Designing a minibinder against fumarate hydratase

The target is fumarate hydratase from Sphingobacteriaceae, possibly just one domain of it.

Target sequence: MNPNLQKPGEKYIQGEWQQDSVPAQKRLVAYSLYTLKFSCDSFFVKISSYSKVNYGADTCMNSGHWAEYIRGTYSQKQDTLHLKGQFCNADGSYKDEKGCFRSGDYEEFFKVKHPADSVIQFLSTSNVIPINAHLIKRTSCVPKPL

Starting binder sequence: NKYIALIFYDDNGRPFEMLVFEIDEKYDGIVEEYRIKLRELGDDYKKKREFARKFAQRLLRLLEKE

Backbone model:
Amino acid sequence: MNPNLQKPGEKYIQGEWQQDSVPAQKRLVAYSLYTLKFSCDSFFVKISSYSKVNYGADTCMNSGHWAEYIRGTYSQKQDTLHLKGQFCNADGSYKDEKGCFRSGDYEEFFKVKHPADSVIQFLSTSNVIPINAHLIKRTSCVPKPL
Amino acid sequence: NKYIALIFYDDNGRPFEMLVFEIDEKYDGIVEEYRIKLRELGDDYKKKREFARKFAQRLLRLLEKE
């Protein structure tokens, strides 16, 4: 073991995972779709949100379709994946709290089911709708120096 | 069709999520059962949260088959 390197994370999850839809999407006034990227022990999440109604400033609501981004590190114990990081801009830079929608610290615990190599489900206590995603890009971890 | 809102509370009774559904009135009976059960659970926020989550998932499955 080389303690001066980035931790490798979980082999099975390395890559990019895409949620294409939510159940009964047409019957929901608002919903979100996730894209999750895992690289070594790091993650980057994009949350694409859709709403049929405006409840915020027009510049933020973007005609009912906006995105939020999160980056950080993760770890897993048994079937529980722990993500810890912060909301950020699309390029991963610091997001000002005066911007649109969520900013600041992010922490989430997901129960993970991995029934097939390219199929994964994330279910958190903070979400009612499970995140059913499929693999769109497989990657391998090349640990970076700390 | 009509809109219903399901509000989800954490263990301290604070709301953390809301789902708003557009549904047919034929589901009125199921929605009423849900409201009655929530009243029965009173301040048991853990059980209310678990029940609300299960109900929302059940409703989504029913609506998906339409």

All structures and changes in binding described here come from computation, and none has been measured.

1. The first variant changes the binder's leucine 19 to isoleucine. This leucine sits on strand 2 and rests against the target's Val128 and Ile129. Predicted binding is reduced, so the starting sequence remains the working design. The variant cannot be placed on the target with confidence, which leaves no new contacts to read. Isoleucine is about as large and oily as leucine but branches closer to the backbone, at the beta carbon, so the likely problem is shape.

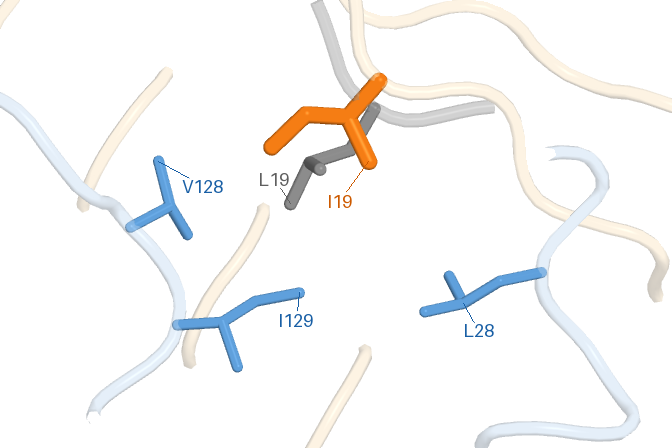
Leucine 19 to isoleucine, with the old side chain in gray, the new one in orange and the target's Leu28, Val128 and Ile129 in blue. Dashes in these pictures mark polar contacts in a single prediction; the discussion ignores those that don't recur across predictions.

2. At the binder's C-terminal end, the mutation is glutamate 66 to aspartate. The glutamate forms a salt bridge with the target's Arg27. Predicted affinity rises, and this becomes the working design. Asp66 keeps the salt bridge, while the binder's Glu64 loses its contact with target Pro23. A shorter acid may give up less freedom when it pairs with the arginine, though the contacts alone do not explain the gain.

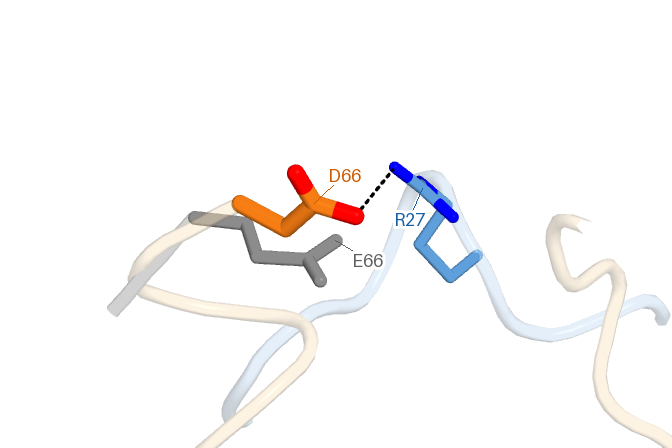
Glutamate 66 to aspartate, beside the target's Arg27.

3. Two mutations come together: phenylalanine 16 to leucine on strand 2, and leucine 63 to lysine on helix 2. The phenylalanine lies against target Ser126 and the leucine against target Arg27. The predicted effect is strongly negative, and neither is kept. No reliable binding arrangement emerges. Lysine would bring a positive charge close to the target's arginine, and leucine lacks the broad face of an aromatic ring, so either mutation could be responsible.

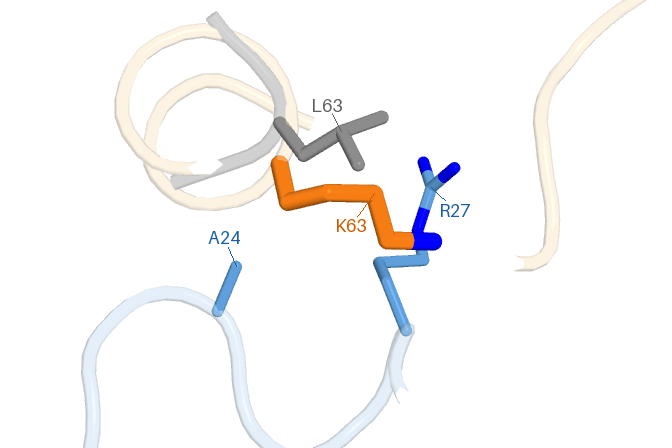
Leucine 63 to lysine, overlaid on the earlier design's pose, with target Ala24 and Arg27.

4. This variant combines glutamate 17 to arginine on strand 2 with glycine 29 to lysine on helix 1. The glutamate contacts target Asn127, while the glycine has no lasting contact with the target. Predicted binding is improved, and both mutations join the working design. Arg17 only grazes target Ser126 and Asn127, Lys29 makes no steady contact, and binder Glu64 again meets target Pro23. Replacing a flexible glycine may steady the helix, or the shift toward positive charge may help, but the two mutations cannot be credited separately.

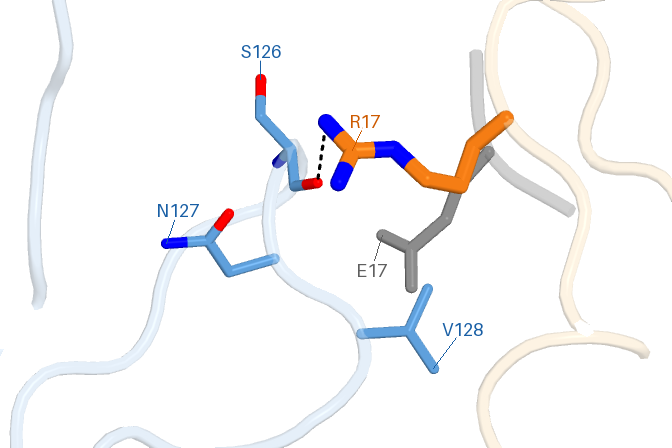
Glutamate 17 to arginine, with the target's Ser126, Asn127 and Val128.

5. On helix 2, the mutation is leucine 60 to glutamine. The leucine sits among the target's nonpolar Pro23, Leu28 and Ile129. Predicted affinity is much higher, and the glutamine is carried forward. Gln60 gives up the contacts with Leu28 and Ile129, but stays against Pro23 and hydrogen bonds to its backbone. Elsewhere, binder Phe16 and Arg17 settle against target Val128, and binder Arg53 loses a hydrogen bond to the backbone of target Thr125. The gain plausibly comes from the amide satisfying the proline's carbonyl, which leucine cannot do. Even a patch of oily side chains can offer polar backbone atoms.

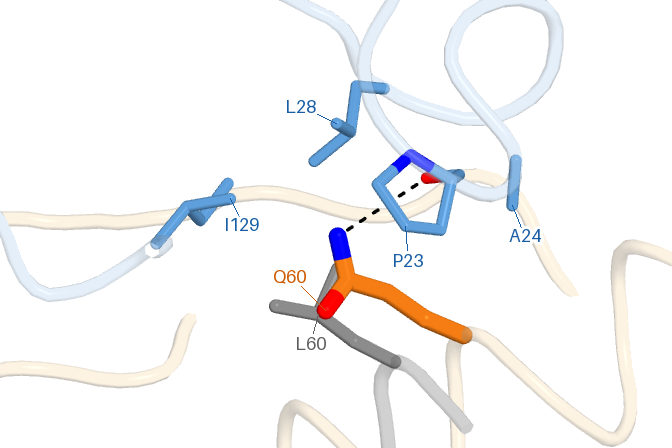
Leucine 60 to glutamine, among target Pro23, Ala24, Leu28 and Ile129.

6. In a binder loop, the mutation is aspartate 44 to asparagine. The aspartate has no persistent contact with the target. Predicted binding is essentially unchanged, and the working design keeps Asp44. The asparagine does not engage the target either, which probably explains why removing this charge matters so little.

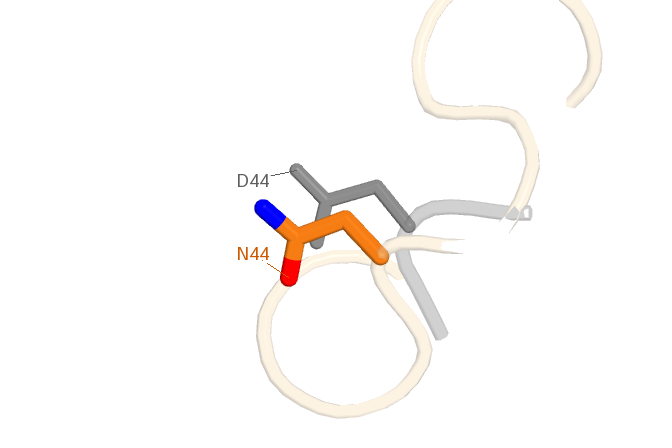
Aspartate 44 to asparagine, with no target residue near enough to be drawn.

7. Next comes glutamate 22 to glutamine on strand 2. The glutamate lies against target Arg27, hydrogen bonds to it through the backbone, and forms a salt bridge with target Lys52. Predicted affinity stays about level, so the mutation is not adopted. Gln22 retains the backbone hydrogen bonding but loses the salt bridge and the packing against Arg27. This suggests that the main chain does most of the useful work here, with the charge pair adding little.

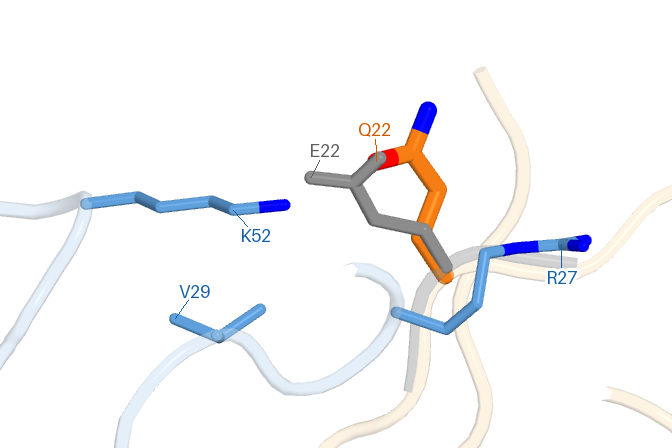
Glutamate 22 to glutamine, with target Arg27, Val29 and Lys52.

8. One position along strand 2, the variant changes isoleucine 23 to glutamate. The isoleucine makes only glancing contact with target Arg27. Predicted affinity falls sharply, and Ile23 stays. The model finds no dependable way to seat this binder. An acid near an arginine might look attractive, but the isoleucine may mainly support the binder's own fold, and a polar replacement could disturb the strand that meets the target.

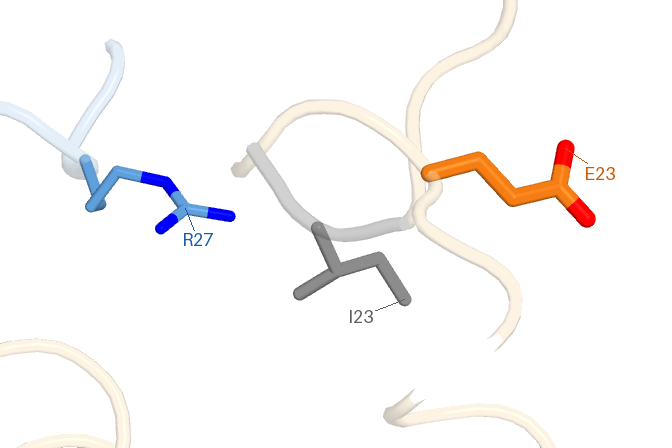
Isoleucine 23 to glutamate, superimposed on the earlier design's pose, near target Arg27.

9. In the loop after strand 2, the mutation is aspartate 24 to glutamate. The aspartate forms a salt bridge with target Arg27. The predicted effect is roughly neutral, and the working design stays as it is. Glu24 makes the same salt bridge, although binder Glu22 no longer rests against that arginine. The loop appears able to present a negative charge from either length of side chain.

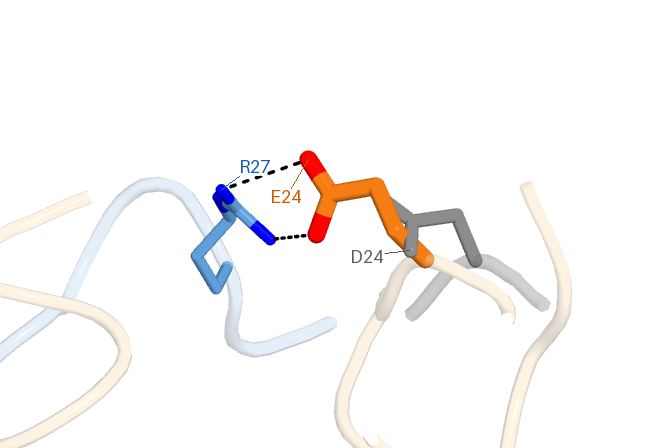
Aspartate 24 to glutamate, next to the target's Arg27.

10. This variant changes valine 20 to isoleucine on strand 2. The valine touches target Val29 and pairs with it through backbone hydrogen bonding. Predicted binding is about the same, and Val20 is retained. Ile20 preserves both kinds of interaction. Both residues are beta-branched and well suited to strands, and the extra carbon seems to find nothing useful to do.

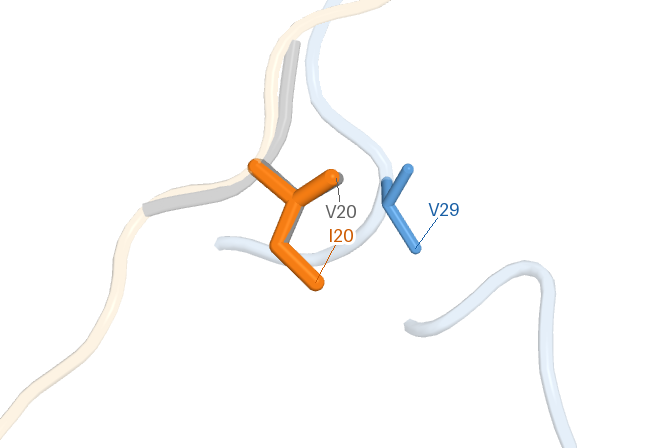
Valine 20 to isoleucine, alongside target Val29.

11. Here isoleucine 23 to glutamine on strand 2 is paired with glutamine 60 to isoleucine on helix 2. In the working design, Ile23 brushes target Arg27, and Gln60 touches target Pro23 and hydrogen bonds to its backbone. Predicted binding is greatly reduced, and both mutations are dropped. The modelled complex is too uncertain to supply contacts. An isoleucine side chain at 60 cannot donate a hydrogen bond, and position 23 again loses a hydrophobic residue. Either could be costly, and their shares are unknown.

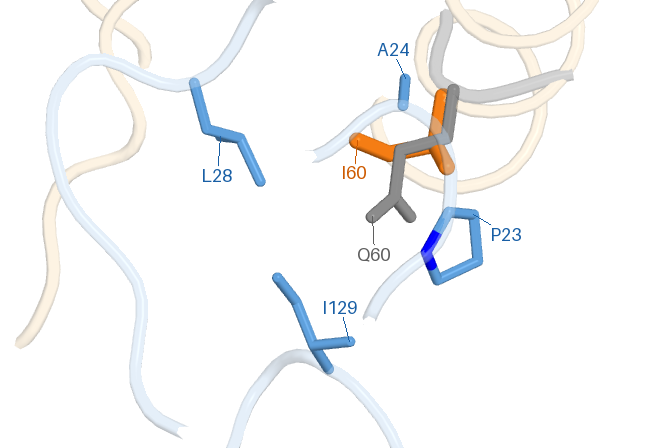
Glutamine 60 to isoleucine, overlaid on the earlier design's pose, with target Pro23, Ala24, Leu28 and Ile129.

12. The mutations are leucine 19 to valine on strand 2 and phenylalanine 51 to leucine on helix 2. Leu19 nestles against target Val128 and Ile129, while Phe51 has no stable target contact. Predicted affinity is lower, so the pair is set aside. Val19 only skims target Leu28 and Ile129, Leu51 remains out of steady contact, and binder Phe16 loses target Val128. Valine is probably too short to fill the leucine's place, although an effect of position 51 on the binder's fold cannot be excluded.

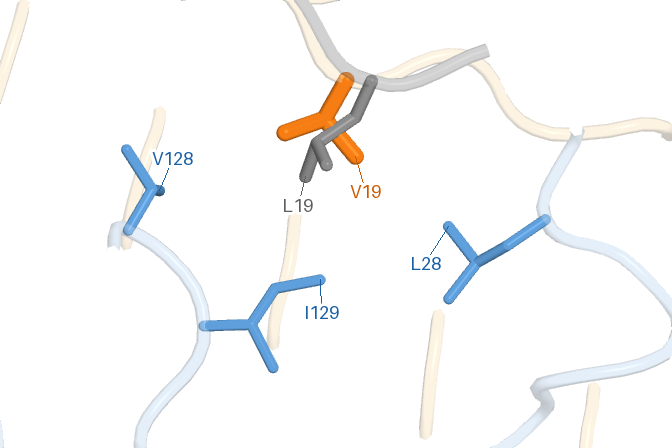
Leucine 19 to valine, with the target's Leu28, Val128 and Ile129.

13. Near the end of helix 2, the mutation is leucine 63 to tyrosine. The leucine lies along target Arg27. The predicted effect is negative, and Leu63 is kept. Tyr63 still contacts the arginine, but the salt bridge between that arginine and binder Asp66 disappears. The larger ring may shift or crowd the charged pair, so a residue can preserve its own contact while costing a neighbor's.

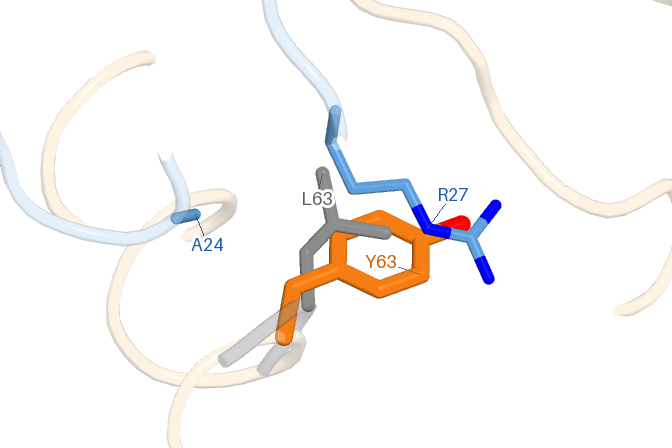
Leucine 63 to tyrosine, beside target Ala24 and Arg27.

14. This variant carries tyrosine 3 to histidine on strand 1 and leucine 63 to glutamine on helix 2. The tyrosine leans on target Val29 and the leucine on target Arg27. Predicted affinity is far lower, and the working design takes neither mutation. There is no trustworthy placement to inspect. Both replacements are more polar and may weaken packing on this stretch of the target, but the result does not show which matters more.

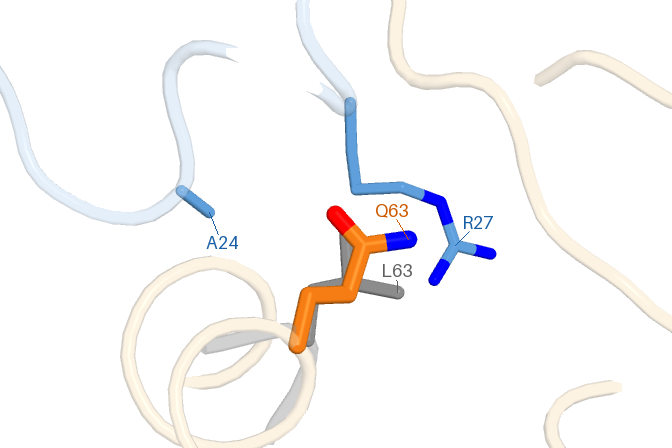
Leucine 63 to glutamine, superimposed on the earlier design's pose, with target Ala24 and Arg27.

15. The mutation is glutamine 60 to methionine, on helix 2. The glutamine sits against target Pro23 and hydrogen bonds to its backbone. Predicted affinity falls, so Gln60 remains. Met60 touches target Pro23, Ala24 and Ile129 but lacks the hydrogen bond, and binder Phe16 and Arg17 lose their packing against target Val128. Methionine has similar reach to glutamine, which supports the idea that the amide is worth more here than broader nonpolar contact.

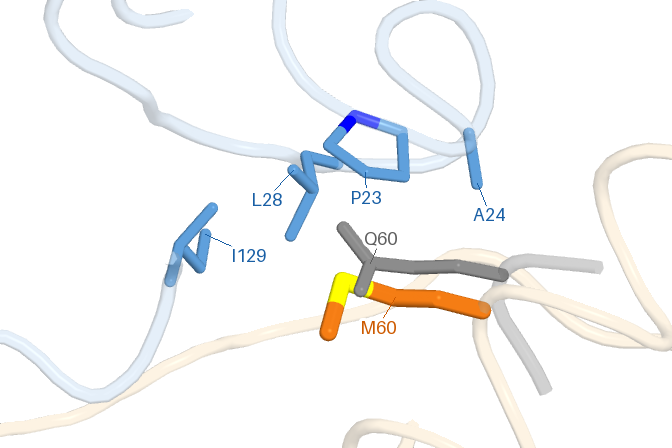
Glutamine 60 to methionine, among the target's Pro23, Ala24, Leu28 and Ile129.

16. On strand 2, the variant changes phenylalanine 16 to tryptophan. In the working design, the phenylalanine rests on target Thr125 and Val128. Predicted binding is reduced, and the mutation is discarded. Trp16 contacts target Thr125 and Ser126 and lets go of Val128. The bulkier ring apparently sits differently on this loop, trading a hydrophobic partner for a small polar one.

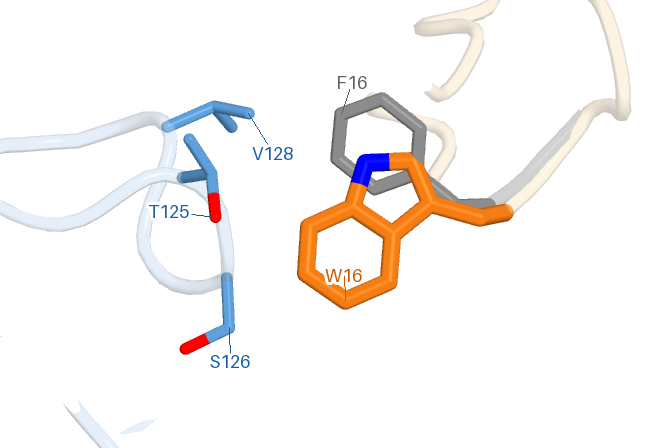
Phenylalanine 16 to tryptophan, with target Thr125, Ser126 and Val128.

17. Also on strand 2, the mutation is leucine 19 to threonine. The leucine's partners are target Val128 and Ile129. The predicted effect is large and negative, leaving Leu19 in place. Thr19 makes only faint contact with target Leu28, Val128 and Ile129. Binder Phe16 and Arg17 also slip off Val128, although binder Arg53 regains its hydrogen bond to the backbone of target Thr125. Like isoleucine and valine, threonine is beta-branched, and its hydroxyl probably adds a further penalty in these oily surroundings.

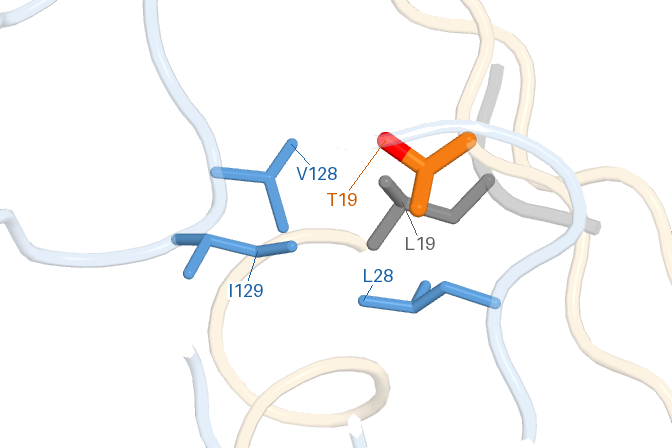
Leucine 19 to threonine, near target Leu28, Val128 and Ile129.

18. This variant combines phenylalanine 16 to alanine on strand 2 with arginine 53 to valine on helix 2. Phe16 lies on target Thr125 and Val128, while Arg53 only lightly touches target Leu123 and Val128. Predicted affinity is lower, and neither mutation is carried forward. Ala16 has no steady target contact, Val53 just reaches Val128, and binder Leu19 picks up target Leu28. Losing the ring is a plausible cause, but the arginine's replacement may contribute too.

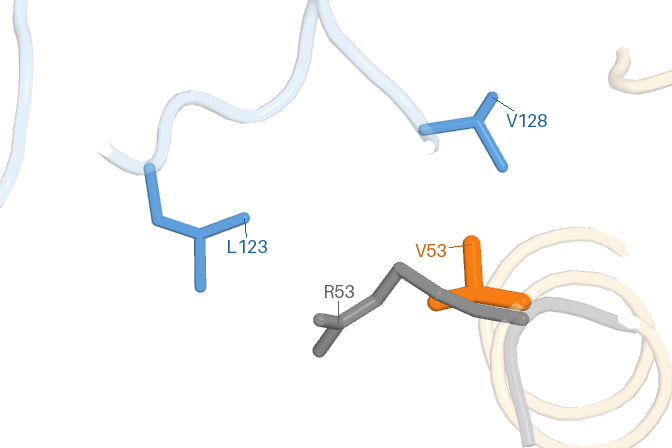
Arginine 53 to valine, with the target's Leu123 and Val128.

19. On strand 2, the mutation is valine 20 to tyrosine. The valine sits against target Val29, and their backbones are hydrogen bonded. Predicted binding is reduced, so the working design keeps valine. Tyr20 maintains the same interactions, so the contacts do not explain the loss. One possibility is that a large ring fits this strand pairing less comfortably than compact valine or isoleucine.

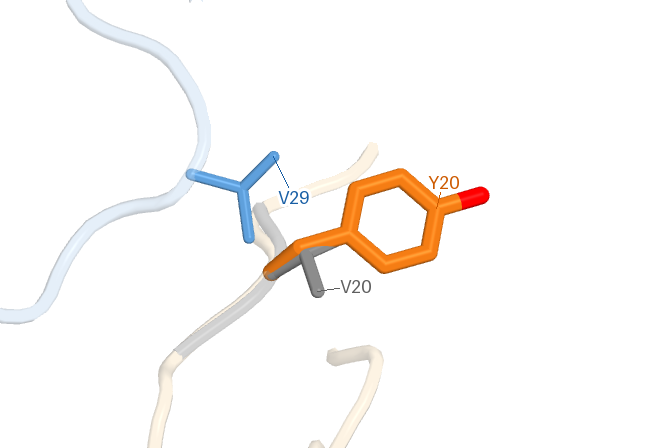
Valine 20 to tyrosine, alongside the target's Val29.

The best design overall is the one reached in variant 5. It carries glutamate 17 to arginine, glycine 29 to lysine, leucine 60 to glutamine and glutamate 66 to aspartate. Its predicted binding is greatly improved over the start, and its interface is modelled with confidence.

Final binder sequence: NKYIALIFYDDNGRPFRMLVFEIDEKYDKIVEEYRIKLRELGDDYKKKREFARKFAQRLQRLLEKD

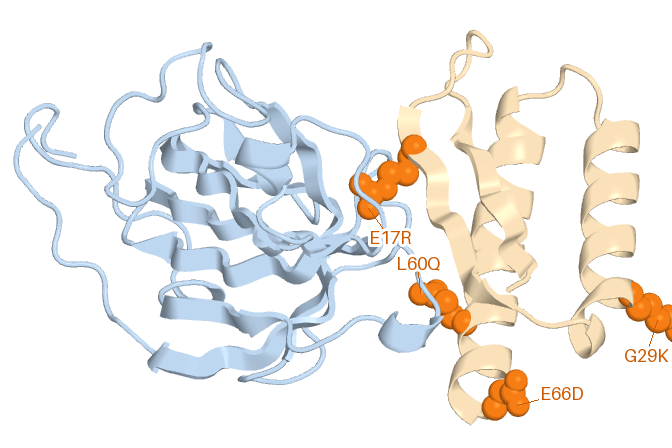
The whole final complex, with the target in pale blue, the binder in pale orange and the side chains that differ from the start as orange spheres.

The predictions favor a binder that spans two stretches of the target, Pro23 to Val29 and Thr125 to Ile129. Against the first, the backbones of binder positions 20 and 22 pair with target Val29 and Arg27, while binder Tyr3 and Phe21 cover target Val29 and Leu28. Position 20 does best with valine or isoleucine, and position 22 accepts glutamate or glutamine. At position 60, glutamine, which hydrogen bonds to the backbone of target Pro23, is preferred over leucine or methionine. Around target Arg27, the favored binder residues are leucine at 63, either acid at 24, and aspartate over glutamate at 66.

Against the second stretch, the predictions favor well-fitted hydrophobic side chains: leucine at 19 for target Val128 and Ile129, and phenylalanine at 16, with binder Phe8 and Arg17 also touching Val128. The binder's Arg17 and Lys29 are supported only as a pair.

The mutations predicted to weaken binding, and so best avoided, include beta-branched residues at 19, especially polar threonine, larger rings at 16, 20 or 63, and glutamate in place of Ile23. Polar residues at 63 and glutamine at 23 also look risky, though they appear only alongside other mutations.